Side-chain swaps in a nanobody against a bacterial DUF4253 protein

The target is a bacterial DUF4253 domain-containing protein: MTEECKFIADFLGCEYEIFENEENDTGIINKFREWSSQGREEGFYPVIIIPSDILAEALELALEDREMENSREEIEKYREEIIKEAESIDVKKFLDERFSEYSEMHEDMDIMGEFLETEPCHGFYSHIDKAAPYNEILLVKIPVKNPWEIAAWIPMGGFNDCPEPAAQAAVFRYWYEKYKAVPAVVTYDVWELKAENPPKTEEEAESLAKEQFSFCYDIVMQAARGWDRIRALASTLKNSSAWYFWWD

The starting nanobody, numbered sequentially and not by an antibody scheme, is: QVQLVESGGGSVQAGGSLRLSCVASGDVDSIKVMGWFRQAPGKEREGVAALSRSDGSTYYADSVKGRFTVSLDNAKNTVYLQMNSLKPEDTALYYCAANTSDYLFLFSPNGYDYWGQGTQVTVSA

Computed backbone of the complex, before any changes:
């Protein structure tokens, strides 16, 4: 087990399984499904984690930013503080202000664009490296009743436009209440969510796409030409049970 | 299926130049974007440059803008990466990648369906 993987597992303090040098996703996805069913009975959510030095550093910096030690007691205090802060965040205001800022950056173009033909997305991407197997992948049981609290347990990001962990938790709560969206996969720069009740109409998908753009600018503006518009993102969200966020 | 083969890597002094090539074969008409990525020892794979086949648009990571140029020879199904003013921090294994899907984040590896084996670039101080 690498030092970064050990740090992340110890930071979480949860039951976990490691998948090493996996050439395909059969074992990981089968176990994820098994634990998803088990967690409904036992009160946990499975999360797939791609370990990295950068993710381990983000976890360490999250504690340091609050002048907390890397101890079980202080990590638990950190989680409670983030969850409580998330409760006071006005999600609509947070998203609307970010939408306005990003829209102003692109006043000279039609950021909305047009709906495009594409198929719904139902699978995760980050757990398989198509160029080479990852050395290690963690699957962890996060013991929470409220799945948006996973953002407080895994405070990824800390760079560029990636929201602070309390804002992530607040937005994930909002999407859970609306779409039954649950965090499922995390890397130092990616979240993937599984949505049980995805948007079913173009209008619903466009509304979600605006929110997702506000949460994660790069999933629109870093998309390839022809897909770098909000309605193109919306087309990928209609009936899609898997959502993907990546920050540059 | 698509096959990608890189070549042109090697060792060079700082300030030097190299030209990488990536030859695509198989179902090359399905390719929508060609990308160059690199991975230094102990670091995450990062996007370097990309070229859209639909309109010839080119894209560059901030760290290489003005120094690197990506181009395409459609007749040979070959994408090139001209690397000028090389720095020691450009030392990495360079990968060619191809996207055949409609939706892609240009510098996220997750959006690329096919990958080459990589070619080593080493830049001496």
């Amino acid at each position: 087990m690498t030092e970064e993987c050990k740090f992340i597992a110890d930071f979480l303090g949860c039951e976990y399984e490691i998948f090493e040098n996996e050439e395909n996703d059969t074992g990981i996805i089968n176990k994820f499904r098994e634990w998803s069913s088990q967690g409904r009975e036992e009160g946990f959510y499975p999360v797939i984690i791609i370990p990295s030095d950068i993710l381990a550093e983000a976890l360490e910096l999250a504690l340091e930013d609050r002048e907390m030690e890397n101890s079980r007691e202080e990590i638990e205090k950190y989680r409670e503080e983030i969850i409580k802060e998330a409760e006071s965040i006005d999600v609509k205001k947070f998203l609307d202000e970010r939408f306005s800022e990003y829209s102003e950056m692109h006043e000279d173009m039609d950021i909305m664009g047009e709906f495009l033909e594409t198929e719904p997305c139902h699978g995760f991407y980050s757990h398989i490296d198509k160029a080479a197997p990852y050395n290690e992948i963690l699957l962890v049981k996060i013991p929470v009743k409220n799945p948006w609290e996973i953002a407080a347990w895994i405070p990824m990001g800390g760079f560029n436009d990636c929201p602070e962990p309390a804002a992530q938790a607040a937005v994930f709560r909002y999407w859970y209440e609306k779409y039954k969206a649950v965090p499922a996969v995390v890397t130092y720069d990616v979240w993937e969510l599984k949505a049980e009740n995805p948007p079913k109409t173009e209008e619903e998908a466009e509304s979600l796409a605006k929110e997702q753009f506000s949460f994660c600018y790069d999933i629109v503006m870093q998309a390839a030409r022809g897909w770098d518009r909000i309605r193109a993102l919306a087309s990928t969200l209609k009936n899609s049970s898997a959502w993907y966020f990546w920050w540059d | 299926q698509v096959q990608l083969v890189e070549s042109g890597g090697g060792s060079v002094q700082a300030g030097g130049s190299l030209r990488l090539s990536c030859v695509a074969s198989g179902d090359v008409d399905s390719i929508k974007v060609m990308g160059w990525f690199r991975q230094a020892p102990g670091k995450e794979r990062e996007g370097v440059a990309a070229l859209s086949r639909s309109d010839g648009s080119t894209y560059y990571a901030d760290s290489v803008k003005g120094r690197f140029t990506v181009s395409l020879d459609n007749a040979k199904n070959t994408v090139y990466l001209q690397m000028n003013s090389l720095k020691p921090e450009d030392t990495a294994l360079y990968y060619c990648a191809a996207n055949t899907s409609d939706y892609l984040f240009l510098f996220s590896p997750n959006g690329y369906d096919y990958w080459g084996q990589g070619t080593q670039v080493t830049v001496s101080a």

All structures and outcomes here come from computation, and none has been measured in an experiment.

What happens on swapping the nanobody's aspartate 113 to serine? In the starting design, which is the first parent sequence, this CDR3 residue forms a salt bridge with the target's Lys130. The mutant underperforms badly in silico. It has no reliable pose to inspect, but serine is short and uncharged, so the lost charge pair is the likely cause.

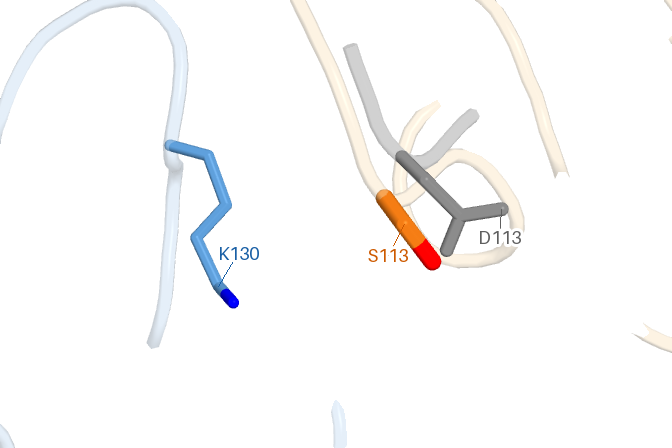
Aspartate 113 to serine beside Lys130, with the old side chain gray, the new one orange and target residues blue. Only one of the repeated predictions is pictured each time, with dashes for its possible hydrogen bonds; only those that persist from model to model count as bonds in the text.

How does aspartate 55 to asparagine fare? Asp55, in CDR2, makes a salt bridge with the target's Arg225. The swap is predicted to be harmful, and the mutant cannot be placed on the target with confidence. Asparagine keeps the shape and drops the charge, which suggests that Arg225 favors an acidic partner.

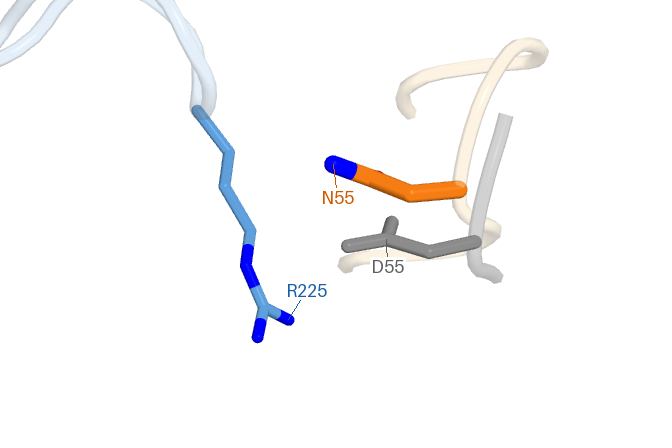
Aspartate 55 to asparagine, shown with the target's Arg225.

What about combining leucine 104 to phenylalanine, leucine 106 to serine, phenylalanine 107 to leucine and tyrosine 112 to glutamine in CDR3? Leu104 and Leu106 form backbone-to-backbone hydrogen bonds with the target's Ala224 and Gln222, respectively, and Leu106 also rests against its Ala223 and Ala224. Phe107 only grazes the target's Gln222 and Trp246, as Tyr112 does its Lys130. The set is predicted to be very harmful, and no dependable pose emerges. Serine may be a poor partner for the nonpolar alanines, but no single swap can be blamed.

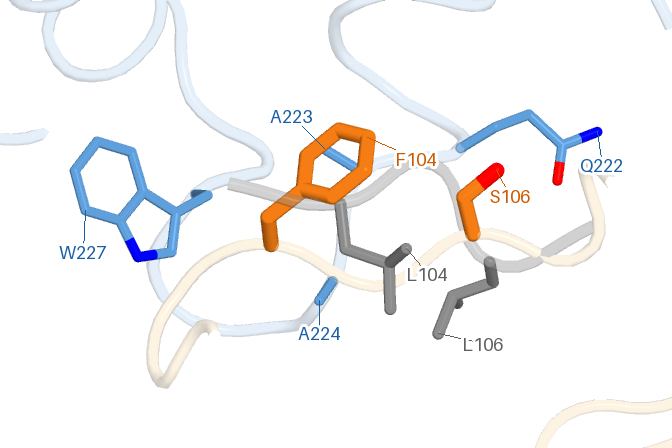
Leucine 104 to phenylalanine and leucine 106 to serine, overlaid on the parent's pose by the target's Gln222, Ala223, Ala224 and Trp227.

What does serine 108 to leucine do? This CDR3 serine hydrogen-bonds to the target's Tyr244 and lies against its Trp246. In silico the mutant underperforms by a wide margin, with no trustworthy pose. Leucine's side chain cannot make that hydrogen bond and probably crowds the aromatic rings.

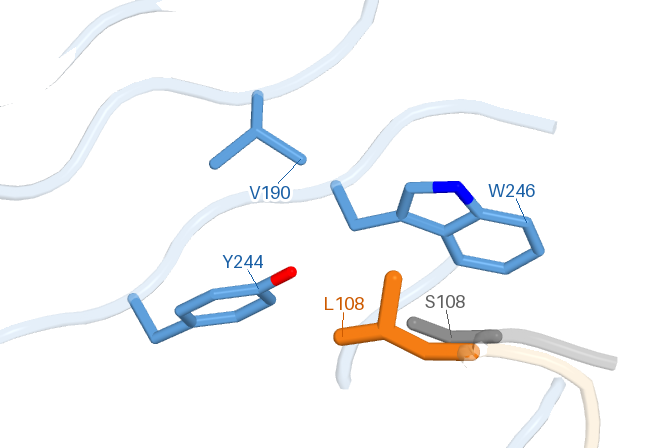
Serine 108 to leucine, with the target's Val190, Tyr244 and Trp246.

What comes of serine 57 to aspartate, tyrosine 103 to phenylalanine, leucine 106 to proline and phenylalanine 107 to leucine together? Ser57, in CDR2, hydrogen-bonds to the target's Arg225. Tyr103, in CDR3, hydrogen-bonds to the backbone of the target's Ile219 and touches its Trp227 and Thr236. Leu106 meets the target's Gln222 to Ala224, while Phe107 is marginal. This mutant strongly outperforms the parent sequence in silico and replaces it.

Asp57 now forms a salt bridge with the target's Arg225, and Phe103 lies against a different patch, the target's Tyr125 and Tyr244. Pro106 touches the target's Ala224 but lacks the backbone bond to Gln222, and Leu107 remains marginal. The nanobody's Tyr59 also comes to rest on that alanine, while its Asp102 stops packing against the target's Trp227. The added charge pair and aromatic packing plausibly help, though this mutant cannot separate the four contributions.

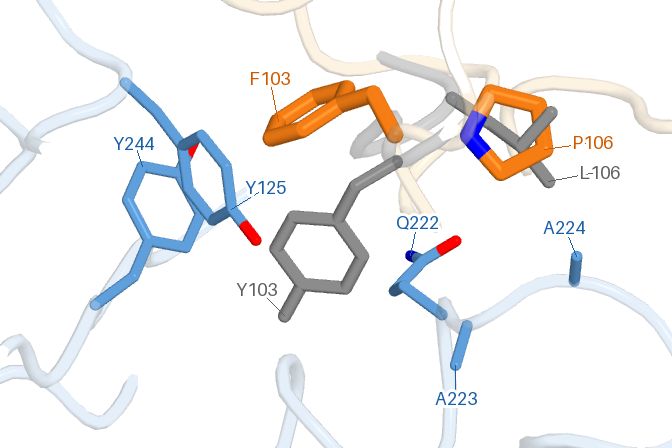
Tyrosine 103 to phenylalanine and leucine 106 to proline, with the old binder overlaid on the new pose by the target's Tyr125, Gln222, Ala223, Ala224 and Tyr244.

What follows from tyrosine 59 to phenylalanine? In the new parent sequence, this CDR2 tyrosine rests on the target's Ala224 and hydrogen-bonds to the backbone of its Arg225. The mutant underperforms in silico. Phe59 keeps the packing but has no hydroxyl, so the missing hydrogen bond probably accounts for the drop.

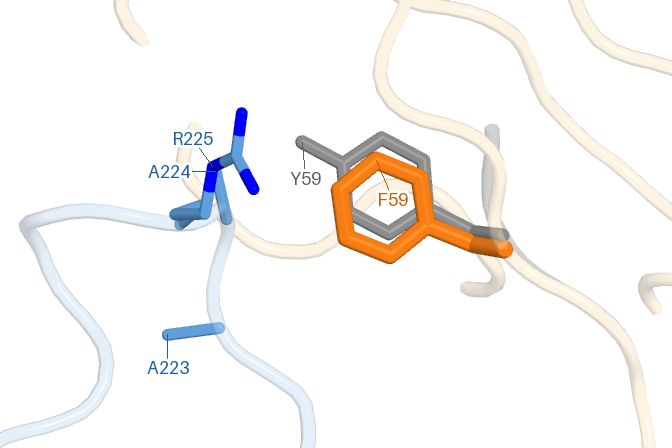
Tyrosine 59 to phenylalanine, near the target's Ala223, Ala224 and Arg225.

And valine 33 to isoleucine? Val33 lies in CDR1 and has no consistent contact with the target. The swap is predicted to be helpful and joins the parent sequence. Ile33 makes no consistent contact either, but the nanobody's Pro106 now reaches the target's Ala223. The larger side chain may support CDR3 from within the nanobody, though the contacts do not establish this.

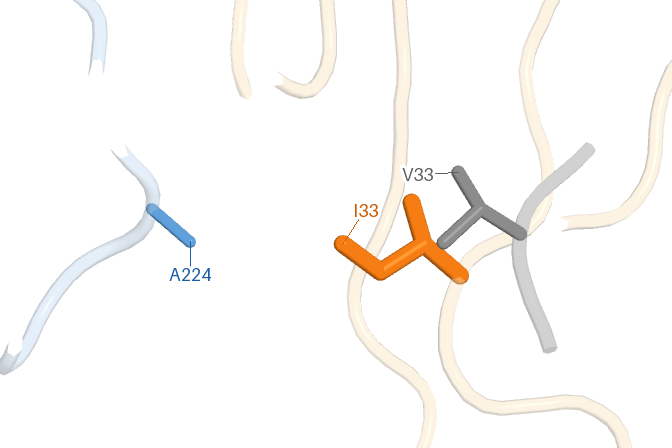
Valine 33 to isoleucine, shown with the target's Ala224.

What is the effect of serine 52 to threonine, threonine 100 to valine, leucine 104 to proline and serine 108 to histidine at once? Ser52 in CDR2 and Thr100 in CDR3 make no lasting target contact. Leu104 bonds to the backbone of the target's Ala224 and leans on its Trp227, while Ser108 meets its Tyr244 and Trp246. The combination underperforms severely in silico.

Thr52 and Val100 still make no lasting contact. Pro104 keeps the backbone bond but loses the tryptophan, and His108 keeps its hydrogen bond while pressing against both target rings. Elsewhere, the salt bridge from the nanobody's framework Arg45 to the target's Asp129 disappears, and Pro106 and Asn110 in CDR3 lose some packing. The loop may be sitting differently, with no one swap clearly responsible.

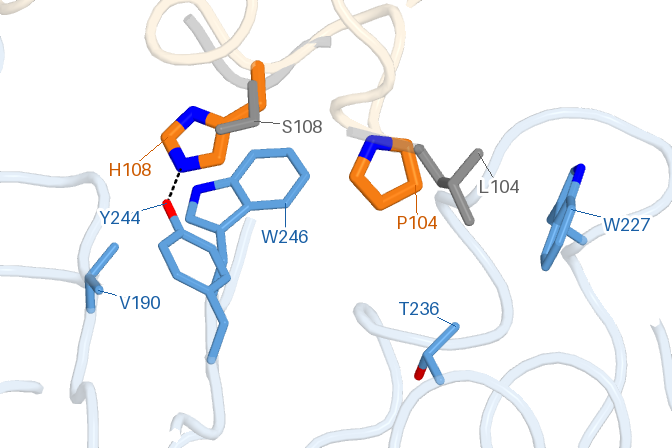
Serine 108 to histidine and leucine 104 to proline, among the target's Val190, Trp227, Thr236, Tyr244 and Trp246.

How does serine 108 to histidine do alone? The serine's partners are again the target's Tyr244 and Trp246. This swap is predicted to be harmful, though less so than the set of four. His108 keeps the hydrogen bond and touches both rings. However, the nanobody's Asn110 no longer packs against Tyr244, and its framework residues Arg45 and Trp115 lose the target's Asp129 and Lys130. The bulkier side chain seems to displace other contacts.

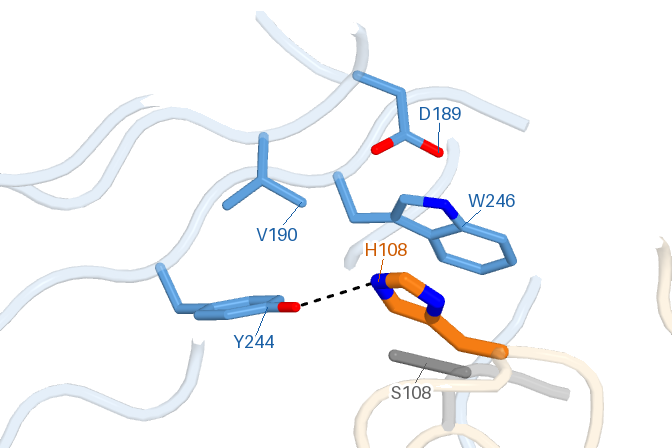
Serine 108 to histidine, with the target's Asp189, Val190, Tyr244 and Trp246.

Where does leucine 107 to tyrosine lead? Leu107 only brushes the target's Gln222 and Trp246. The prediction is that the swap is very harmful. Tyr107 is just as peripheral, so its own contacts do not explain the result. The nanobody's Arg45 loses its salt bridge, and its Trp115 trades the target's Lys130 for Ala132, hinting at a shift in how the framework sits.

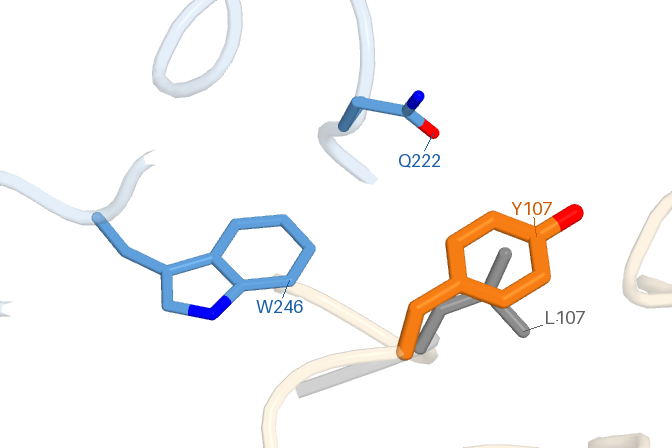
Leucine 107 to tyrosine, beside the target's Gln222 and Trp246.

What about phenylalanine 103 to tyrosine, the starting residue? Phe103 lies against the target's Tyr125 and Tyr244. The mutant underperforms heavily in silico. Tyr103 has no stable target contact, and Tyr244 also loses its hydrogen bond from the nanobody's Ser108 and its packing with the nanobody's Asn110. The patch apparently cannot accommodate the hydroxyl, which suggests that Phe103 contributed to the earlier gain.

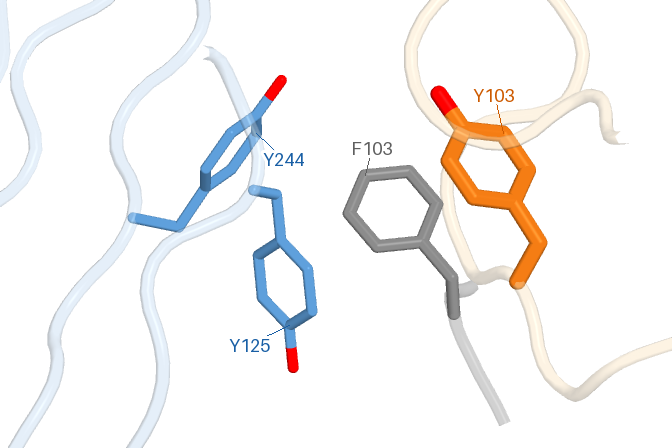
Phenylalanine 103 to tyrosine, with the target's Tyr125 and Tyr244.

What results from serine 108 to asparagine? Ser108 supplies a hydrogen bond to the target's Tyr244 and contact with its Trp246. The swap is predicted to be harmful. Asn108 preserves both, but the nanobody's Asn110 and Trp115 lose packing on the target's Tyr244 and Lys130, as they do with histidine. Taken with the leucine mutant, this suggests that the position needs to be both polar and small.

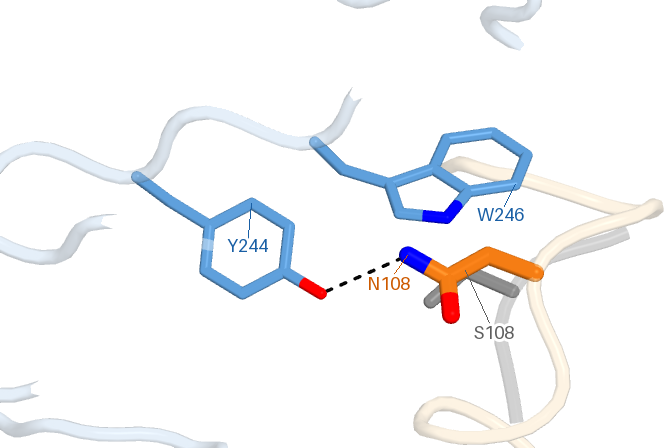
Serine 108 to asparagine, next to the target's Tyr244 and Trp246.

How does tyrosine 59 to phenylalanine behave with Ile33 in place? Tyr59 still touches the target's Ala224 and bonds to the backbone of its Arg225. Once more the mutant underperforms in silico. The ring stays put and the hydrogen bond goes, again pointing to the hydroxyl. A new contact between the nanobody's Phe105 and the target's Trp246 does not appear to compensate.

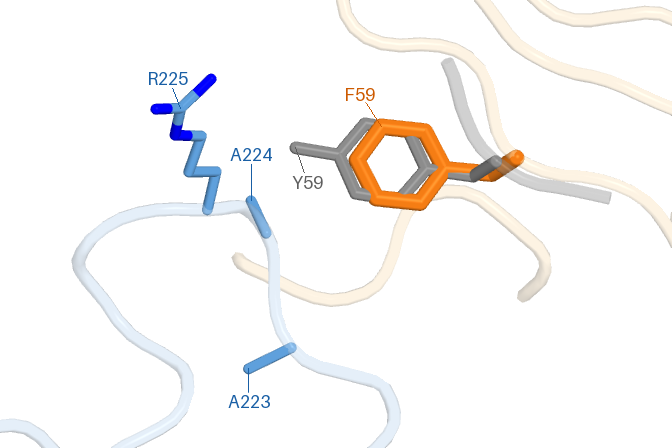
Tyrosine 59 to phenylalanine in the Ile33 background, with the target's Ala223, Ala224 and Arg225.

What happens with phenylalanine 103 to isoleucine? The parent's ring meets the target's Tyr125 and Tyr244. A very harmful effect is predicted. Ile103 leaves both tyrosines and only skims the target's Ala224, while the nanobody's Arg45 and Pro106 lose the target's Asp129 and Ala223. Being nonpolar seems insufficient here, and the reach of a flat ring probably matters.

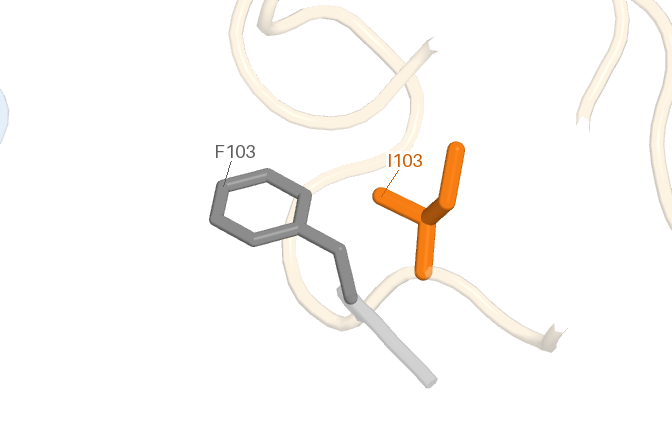
Phenylalanine 103 to isoleucine, with the old binder overlaid on the new pose and no target residue near enough to draw.

What of tyrosine 59 to lysine, proline 106 to leucine, leucine 107 to valine and tyrosine 112 to isoleucine together? Tyr59 engages the target's Ala224 and Arg225, Pro106 covers its Ala223 and Ala224, and Leu107 and Tyr112 make only glancing contacts. This mutant underperforms sharply in silico and yields no credible pose. Lysine removes the ring and hydroxyl and would bring positive charge near the target's arginine, but the other swaps may share the blame.

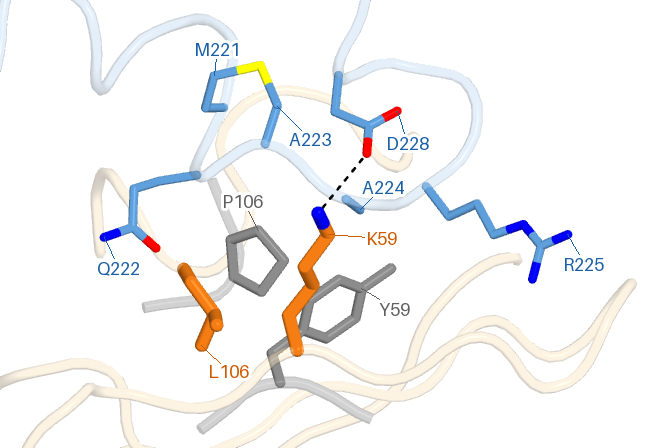
Tyrosine 59 to lysine and proline 106 to leucine, by the target's Met221 to Arg225 and Asp228.

The best design overall carries Ile33, Asp57, Phe103, Pro106 and Leu107. It far outperforms the starting nanobody in silico, and its interface is predicted with moderate confidence. Its sequence is: QVQLVESGGGSVQAGGSLRLSCVASGDVDSIKIMGWFRQAPGKEREGVAALSRSDGDTYYADSVKGRFTVSLDNAKNTVYLQMNSLKPEDTALYYCAANTSDFLFPLSPNGYDYWGQGTQVTVSA

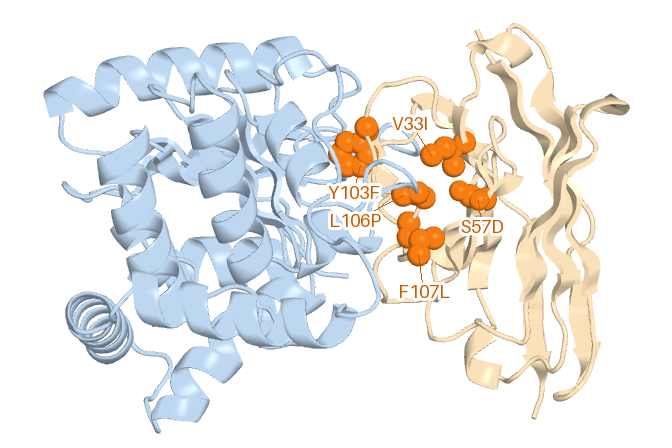
The final complex, with the target pale blue, the nanobody pale orange and side chains that differ from the start as orange spheres.

So what does this target want from a binder? At its aromatic patch of Tyr125, Tyr244 and Trp246, the predictions favor phenylalanine at nanobody position 103 and a small, hydrogen-bonding serine at 108, with Phe105 and Asn110 alongside. Along the target's Ala223 to Trp227 loop, the favored design offers nonpolar Leu104 and Pro106, an acidic Asp57 for Arg225, and a tyrosine at 59 whose hydroxyl reaches the backbone. The target's Asp129 and Lys130 are met by opposite charges on the nanobody's Arg45 and Asp113, with Trp115 packed nearby. Away from direct contact, isoleucine is preferred to valine at nanobody position 33.

The predictions argue against neutralizing the nanobody's Asp55 or Asp113 (both tested only in the starting design), enlarging 108, removing the hydroxyl at 59, and placing tyrosine or isoleucine at 103 or tyrosine at 107. They also disfavor several swaps that keep their local contacts while the framework loses its hold on the target's Asp129 or Lys130.